# Tuning a nanobody against a nucleotidyl transferase domain protein

The target was a polymerase nucleotidyl transferase domain-containing protein: MLPRERLRREAEGLISRFLERIRHLRPRCVVLFGSYARGDFTEGSDLDLCVVARELPEDELARRTLSGYCIPKVRAVGFFPDEFMKFLRERRFFVYDIVSEGIPVYDDGFFEKAREVYSECLEKFGIVREPQGWRVDG

The binder started as this nanobody: QWQLVESGGGLVQAGGSLRLSCTASGFLSDINYVGWYRQTAGNEREWVAFITIFGSTGYADSVKGRFTISRDNAKNTVYLQMNSLKPEDTAVYYCAARNVREGIDMHWGQGTPVTVSS

Modelled complex:
């Protein structure tokens, strides 16, 4: 088995366990981003997951770190659904990274809608993706 | 460079089944997301299901429990098994795939029409 294929199979197990751990939060989507989404992950890479759910902590730090749901090798960040959409419309480029490179590992349709909003925002605001970030034309 | 080809569409009676196939001409191991979408005339394209390189799957509420997505890496093919079909499932079905190595945008197939008669 190739080393990268072994890491993918380990990630499948971690994703399944993480999804089970957070099921009671009733997520709208869970999206893999970072090196595992880009395909450049290595043995030392964290598995980066974005959780969009209504039943997340009100405290922003707890929500962003999902500290009550940590699993070794899994790094998770949380957003409320309206917060995620607001950040897209406000051009907060961290969520643009998630939408553009992200691989949904759970989606009830929220992430598909977020992709639509993202595309509309790219056109509306003249936003262009570059290797090191985002640029606004005009 | 690489292409997606859908097949398996056709005419079927309500309650029947079809299996759609989406075959990639390139390396499926480089494709980290495959989604099925459908579109009726005059409407926006609707997401139906996805499968990822990590084995995760998801389904739209309208098809949950009736449709099953799977992949066969040896054949570079993703399948959508559609059971208990309803007239409302009538649409052109598209597969779309993402390969981050070659870009961040979706690659779309040409579509395969499905008609479910009552």
């Amino acid at each position: 088995m190739l080393p990268r294929e072994r890491l993918r199979r380990e990630a499948e197990g971690l994703i399944s366990r993480f999804l089970e751990r957070i099921r009671h939060l009733r997520p709208r989507c869970v999206v893999l981003f970072g090196s595992y989404a880009r395909g450049d992950f290595t043995e030392g890479s964290d598995l980066d997951l974005c959780v969009v759910a209504r039943e997340l902590p009100e405290d922003e730090l707890a929500r962003r770190t999902l500290s009550g749901y940590c699993i070794p090798k899994v790094r998770a960040v949380g957003f409320f659904p309206d917060e995620f959409m607001k950040f897209l419309r406000e051009r907060r480029f961290f969520v643009y990274d998630i939408v553009s490179e992200g691989i949904p590992v759970y989606d009830d349709g929220f992430f598909e809608k977020a992709r639509e909003v993202y595309s509309e925002c790219l056109e509306k605001f003249g936003i262009v993706r570059e290797p090191q970030g985002w640029r606004v034309d005009g | 460079q690489w292409q997606l080809v859908e097949s398996g569409g056709g005419l079927v009676q309500a309650g029947g089944s079809l299996r759609l196939s989406c075959t990639a001409s390139g390396f499926l191991s480089d494709i980290n997301y495959v989604g099925w979408y459908r579109q009726t005339a005059g409407n926006e394209r609707e997401w139906v299901a996805f499968i990822t390189i990590f084995g995760s799957t998801g389904y739209a509420d309208s098809v949950k429990g009736r449709f099953t997505i799977s992949r066969d890496n040896a054949k570079n093919t993703v399948y959508l098994q559609m059971n208990s079909l309803k007239p409302e499932d009538t649409a052109v079905y598209y597969c779309a795939a993402r390969n981050v190595r070659e870009g961040i945008d979706m690659h779309w197939g040409q579509g395969t029409p499905v008609t479910v008669s009552s």

The site centred on a target strand running from I103 to D107, flanked by helices bearing R8 and I15, Y36 and R38, and E112 and R115. The nanobody met it with all three CDR loops and with framework residues Y37 and W47. Residues are numbered sequentially along each chain, without an antibody numbering scheme. Every structure and binding outcome here was computed, and none was measured.

Each mutant was built from, and compared with, the best design so far, called the baseline.

## CDR2 and CDR3 on either side of the strand

The first mutant was S56F/V100R. In the starting binder, S56 of CDR2 touched target V105, and V100 of CDR3 lay against target R38. The predicted verdict on binding was a large improvement, and the mutant became the baseline.

F56 kept the contact with target V105 and reached E12, I15 and L19 on the nearby helix, taking over I15 from binder F54. R100 lay along target R38 and G39. The new ring probably covered a hydrophobic patch that serine was too small to span, although this comparison could not divide the credit between the edits.

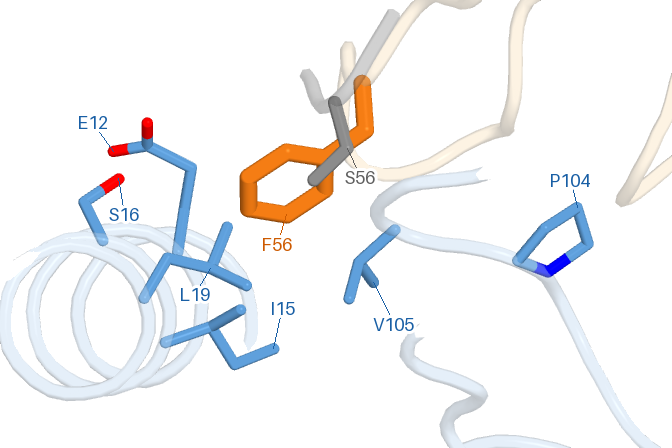
Binder edit S56F, with the old side chain in gray, the new one in orange and target residues including E12, I15, L19 and V105 in blue. Here and below, any dashes link polar atoms that lie close in one sampled model; the text goes by what most predictions agree on, which may be fewer bonds.

F56I/I104L exchanged that ring for a branched side chain and altered CDR3 residue I104, which had touched target S100 and Y118. Carrying these edits, the binder was predicted to interact far more weakly than the baseline. It could not be placed reliably on the target, so there were no new contacts to read. Isoleucine may have lacked the reach and flat face of phenylalanine, but I104L could also have contributed.

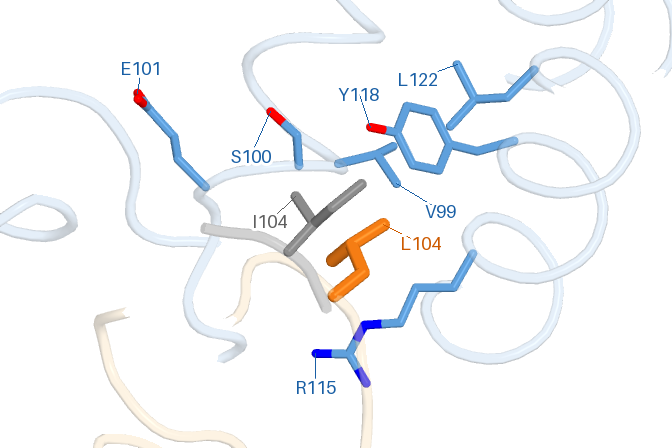
Binder edit I104L, shown with target S100, E101, R115 and Y118.

## CDR1 beside target E112

Y33F removed the hydroxyl from a binder tyrosine that rested on target P104 and hydrogen-bonded to target E112. The model indicated a weaker interface. F33 still touched the proline, but the hydrogen bond was gone. Because nothing else was edited, the loss pointed to the hydroxyl, a good donor for a glutamate's carboxylate.

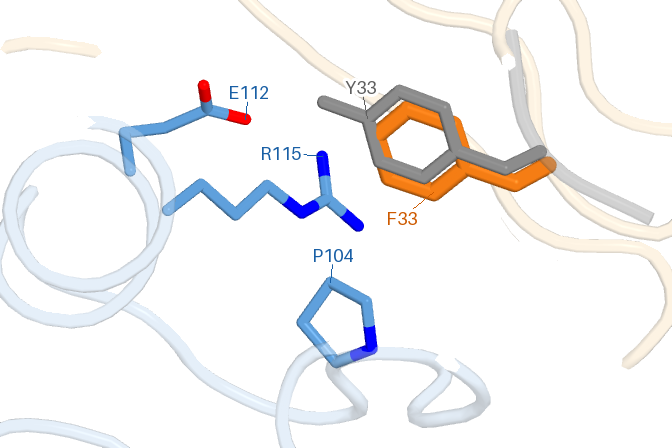
Binder edit Y33F, shown with target P104, E112 and R115.

Y33E/I104L put an acid in place of the same tyrosine and again changed the isoleucine beside target S100 and Y118. The computed verdict on this variant was an impaired binder.

E33 stayed on target P104 and formed a salt bridge with target R115, but it also brought negative charge close to target E112. Binder L104 and R98 each gained contact with target R115, while R98 lost its hydrogen bond to the backbone of target G102. Repulsion and lost hydrogen bonding may have outweighed the salt bridge, since a new charge feels all of its charged neighbours.

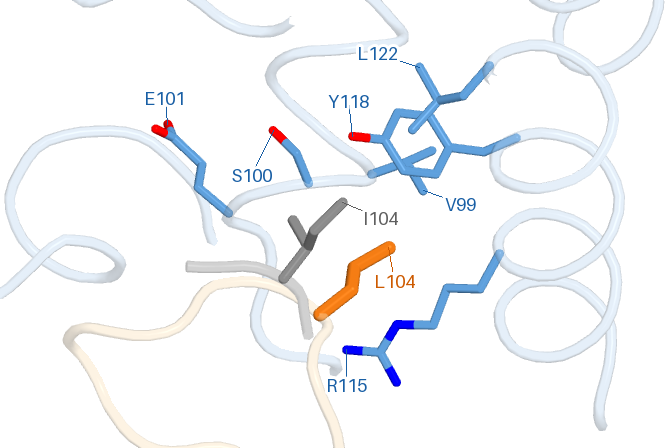
Binder edit I104L among target V99, S100, R115, Y118 and L122.

## The CDR2 aromatics and the target backbone at G102

F56S/R98L removed the binder's ring from target E12, I15, L19 and V105. It also replaced the CDR3 arginine that hydrogen-bonded to the backbone of target G102 and sat near the positive charge of target R115. With both edits in place, the binder was expected to bind far worse, and no dependable complex emerged. Any relief of charge repulsion was apparently small beside the combined loss of ring and hydrogen bond.

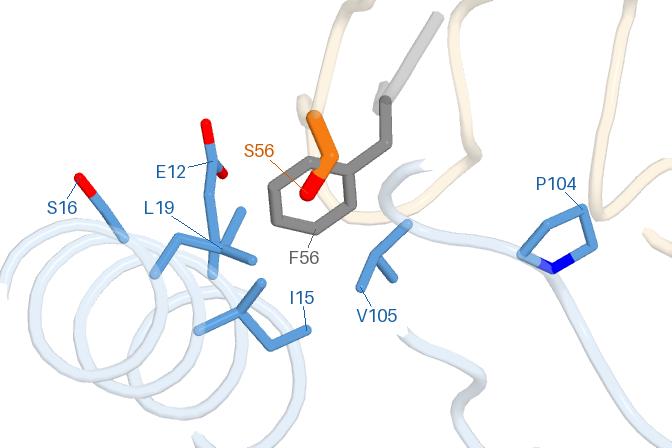
Binder edit F56S, shown with target E12, I15, L19 and V105.

F56H/Y59R offered the same target patch a smaller, more polar ring and changed binder Y59, which had no consistent contact with the target. Predicted binding worsened greatly, and the binder's position became uncertain. Histidine was probably a poor match for the target's isoleucine, leucine and valine, though an indirect effect of R59 could not be excluded.

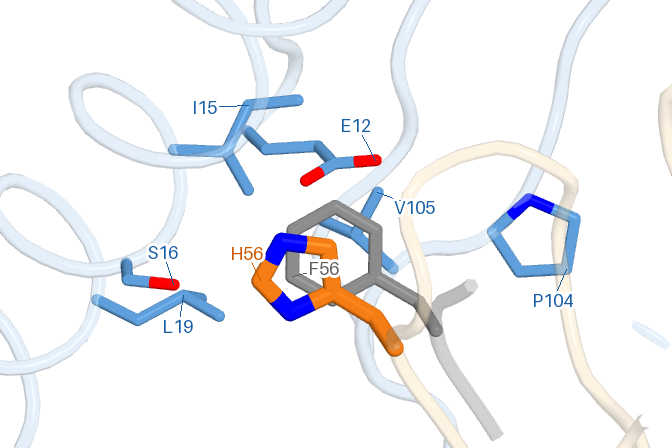
Binder edit F56H, shown with target I15, S16, L19 and V105.

F50G/F54Y changed the other phenylalanines of CDR2. F50 had rested on target P104 and D107, and F54 had sat among target R8, A11, L32 and Y36. With this pair, the modelled interaction was far weaker than the baseline's, and no trustworthy arrangement was found. Glycine may have left a gap over the strand, or the added hydroxyl may have been costly to bury in a largely nonpolar pocket.

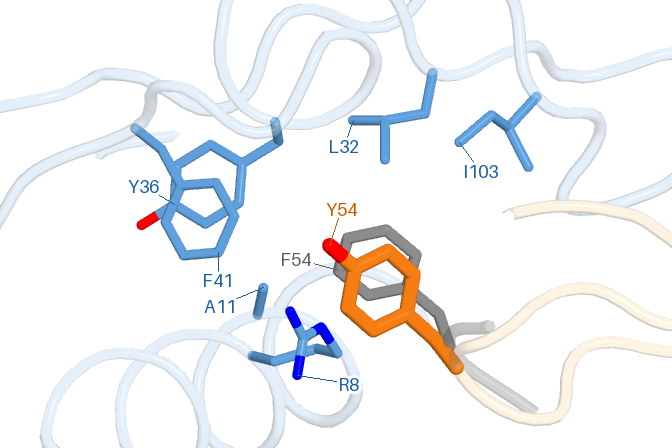
Binder edit F54Y, laid onto the earlier design's pose, with target R8, A11, L32 and Y36.

## Around target I103 and V105

N32M changed a CDR1 asparagine that touched target I103 in the baseline, which was still S56F/V100R. According to the model, the edit strengthened the interface, and it was carried forward.

M32 kept that contact and extended to target G39. Binder R100 meanwhile left target R38 and came near target R4. A flexible, nonpolar methionine probably fitted the surface between the isoleucine and the glycine better than a short polar amide had.

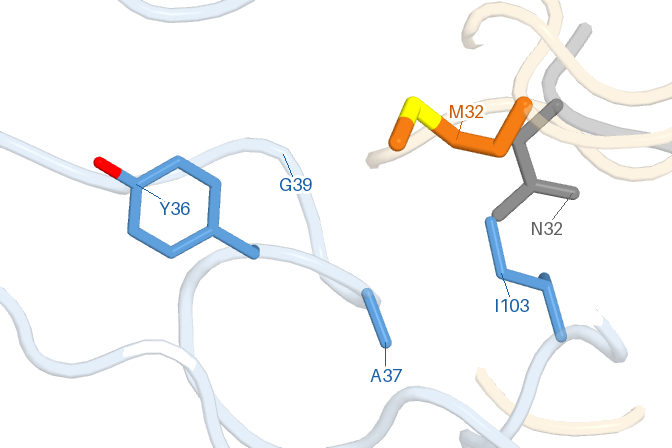
Binder edit N32M, shown with target Y36, A37, G39 and I103.

On this new baseline, F56S/I104L took the ring off the patch around target I15 and L19 and altered the isoleucine touching target S100. The variant was judged a poorer binder in the prediction.

S56 reached only target V105, and binder F54 regained target I15. L104 added target E101 and R129, but binder Y37 no longer leaned on target E112, and binder R98 lost its bond to target G102. The leucine's extra contacts seemingly could not make up for these losses and the uncovered patch.

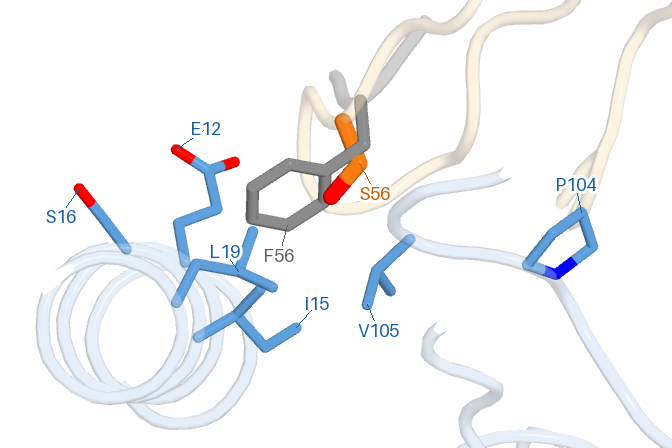
Binder edit F56S beside target I15, L19, P104 and V105.

D30G/R98I replaced a CDR1 aspartate with no lasting target contact, along with the arginine that now hydrogen-bonded to the backbone of target E101 and G102. With these edits, the binder was expected to bind less well.

G30 made no regular contact either, I98 touched only target I103, and binder M32 shifted from target G39 to A37. An isoleucine side chain cannot donate hydrogen bonds to backbone carbonyls, which was the likeliest cost, although glycine may also have loosened CDR1.

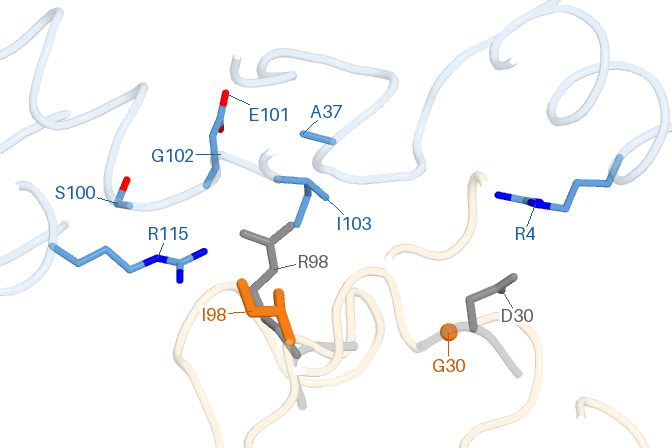
Binder edits R98I and D30G, shown with target R4, A37, E101, G102 and I103.

T52V/E102R changed a CDR2 threonine lying on target I103 and reversed the charge of a CDR3 residue with no persistent target partner. The computed verdict was improved binding, and both edits joined the baseline.

V52 touched target P104 as well as I103, while binder M32 gave up its contact with I103. R102 still had no regular partner. Valine has nearly the shape of threonine, with a methyl replacing the hydroxyl, so it plausibly suited this nonpolar stretch of strand. A longer-range effect of the charge reversal remained possible.

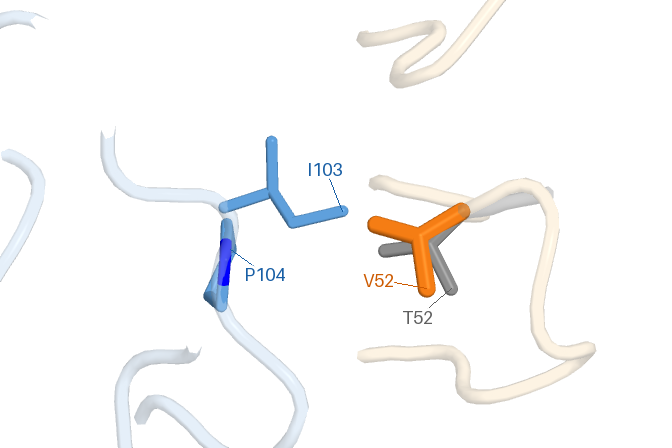
Binder edit T52V, shown with target I103 and P104.

## The strand at target P104 and the loop at target G39

Y33F/F50Y removed a hydroxyl from one binder ring and added one to another. Both rings had touched target P104, with Y33 now hydrogen-bonded to target E112 and R115, and F50 also against target Y106. Carrying the pair, the binder formed a much weaker predicted interaction than the baseline.

Y50 gained hydrogen bonds to the backbone of target P104 and D107, and binder D30 formed a salt bridge with target R8. However, F33 made no hydrogen bonds, and binder Y37 lost its bond to target R115. The new polar contacts apparently did not replace that network. Y33F alone had already been unfavorable, so the share due to F50Y was unclear.

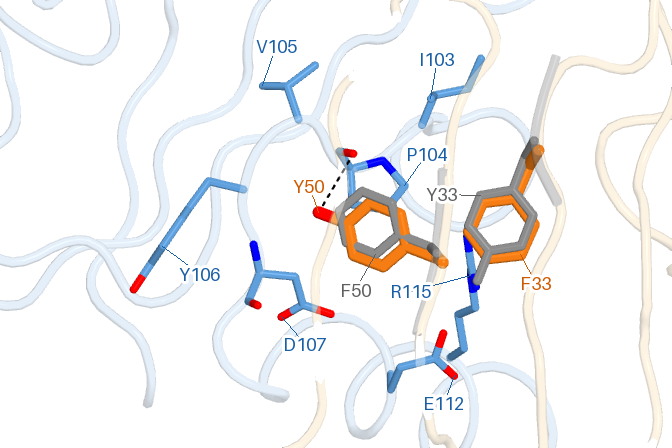
Binder edits F50Y and Y33F, shown with target P104, Y106, D107, E112 and R115.

R100V restored the starting valine where the binder's arginine touched target G39 and lay near target R4. The model reported a weakened interface.

V100 still touched the glycine, and binder D30 gained a salt bridge with target R8. Elsewhere, binder M32 moved from target G39 to A37, F54 lost target I103, and I104 lost target E101. The contacts at position 100 did not explain the result, since an apparent repulsion had been removed. Arginine may have helped indirectly, by holding the surrounding loops in place.

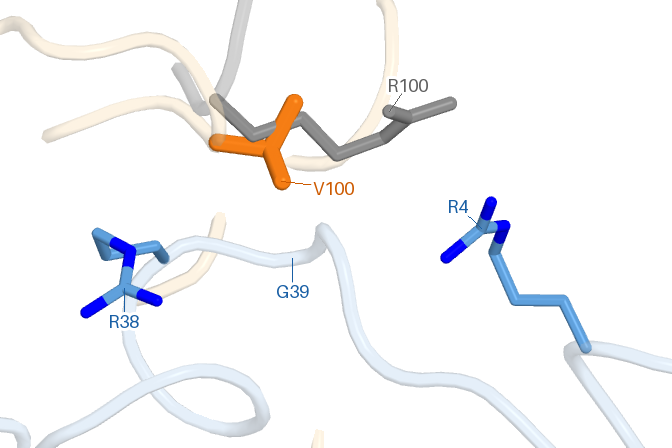
Binder edit R100V, shown with target R4, R38 and G39.

F50R/R98N replaced the ring on target P104 and Y106, together with the arginine bonded to the backbone of target S100, E101 and G102. The prediction for this variant was a severely impaired binder, with no credible placement on the target. Burying a charge against the strand was probably costly, and asparagine may have been too short to reach the backbone as arginine had.

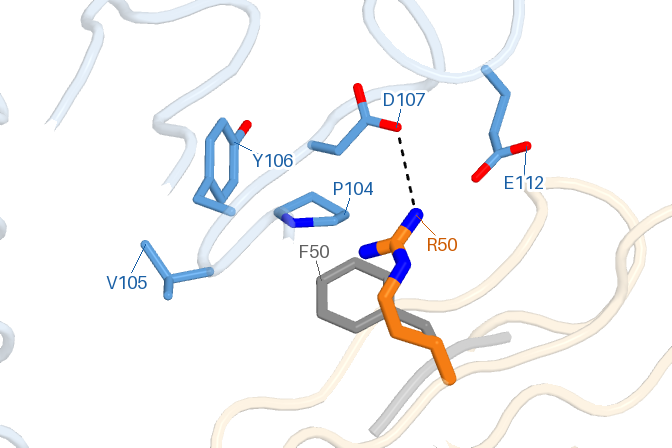
Binder edit F50R, shown with target P104, V105, Y106 and D107.

F56L/R100Y changed the ring covering target E12, I15, S16, L19 and V105, and the arginine beside target G39. With these in place, the binder was expected to bind much less well, and the complex was too uncertain to yield contacts. Leucine may have covered the patch less fully than phenylalanine, and tyrosine may not have supplied the support inferred for arginine.

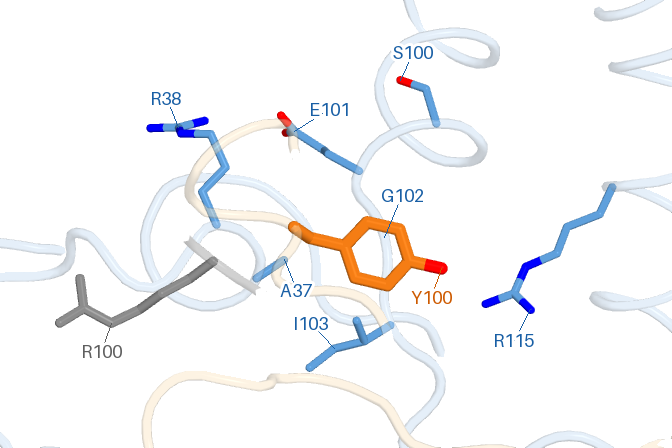
Binder edit R100Y, laid onto the earlier design's pose, with target A37, R38, E101 and I103.

## The whole interface

The best design carried N32M/T52V/S56F/V100R/E102R. Its interface was modelled with confidence, and it was predicted to bind far better than the starting nanobody.

Its sequence was: QWQLVESGGGLVQAGGSLRLSCTASGFLSDIMYVGWYRQTAGNEREWVAFIVIFGFTGYADSVKGRFTISRDNAKNTVYLQMNSLKPEDTAVYYCAARNRRRGIDMHWGQGTPVTVSS

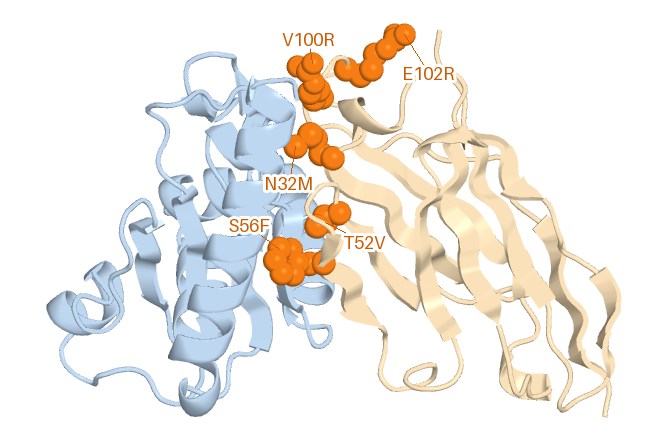
The final complex, with the target in pale blue, the binder in pale orange and the side chains that differ from the start as orange spheres.

The predictions favored a binder with a nonpolar CDR2: F50 and V52 on the strand around target P104, F54 in the pocket by target L32 and Y36, and F56 spanning target V105, I15 and L19. Every mutant that replaced F56 fared worse, although all the CDR2 evidence came from paired edits. Single edits supported methionine at binder position 32 and arginine at 100, both beside target G39, while the contribution of binder R102 remained unresolved.

Around that core, the predictions favored hydrogen-bond donors, with binder Y33 and Y37 facing target E112 and R115, and binder R98 reaching the target backbone from S100 to G102. They argued against removing the hydroxyl or placing an acid at binder position 33, and against designs that shortened R98 or traded the CDR2 phenylalanines for smaller, more polar or charged side chains.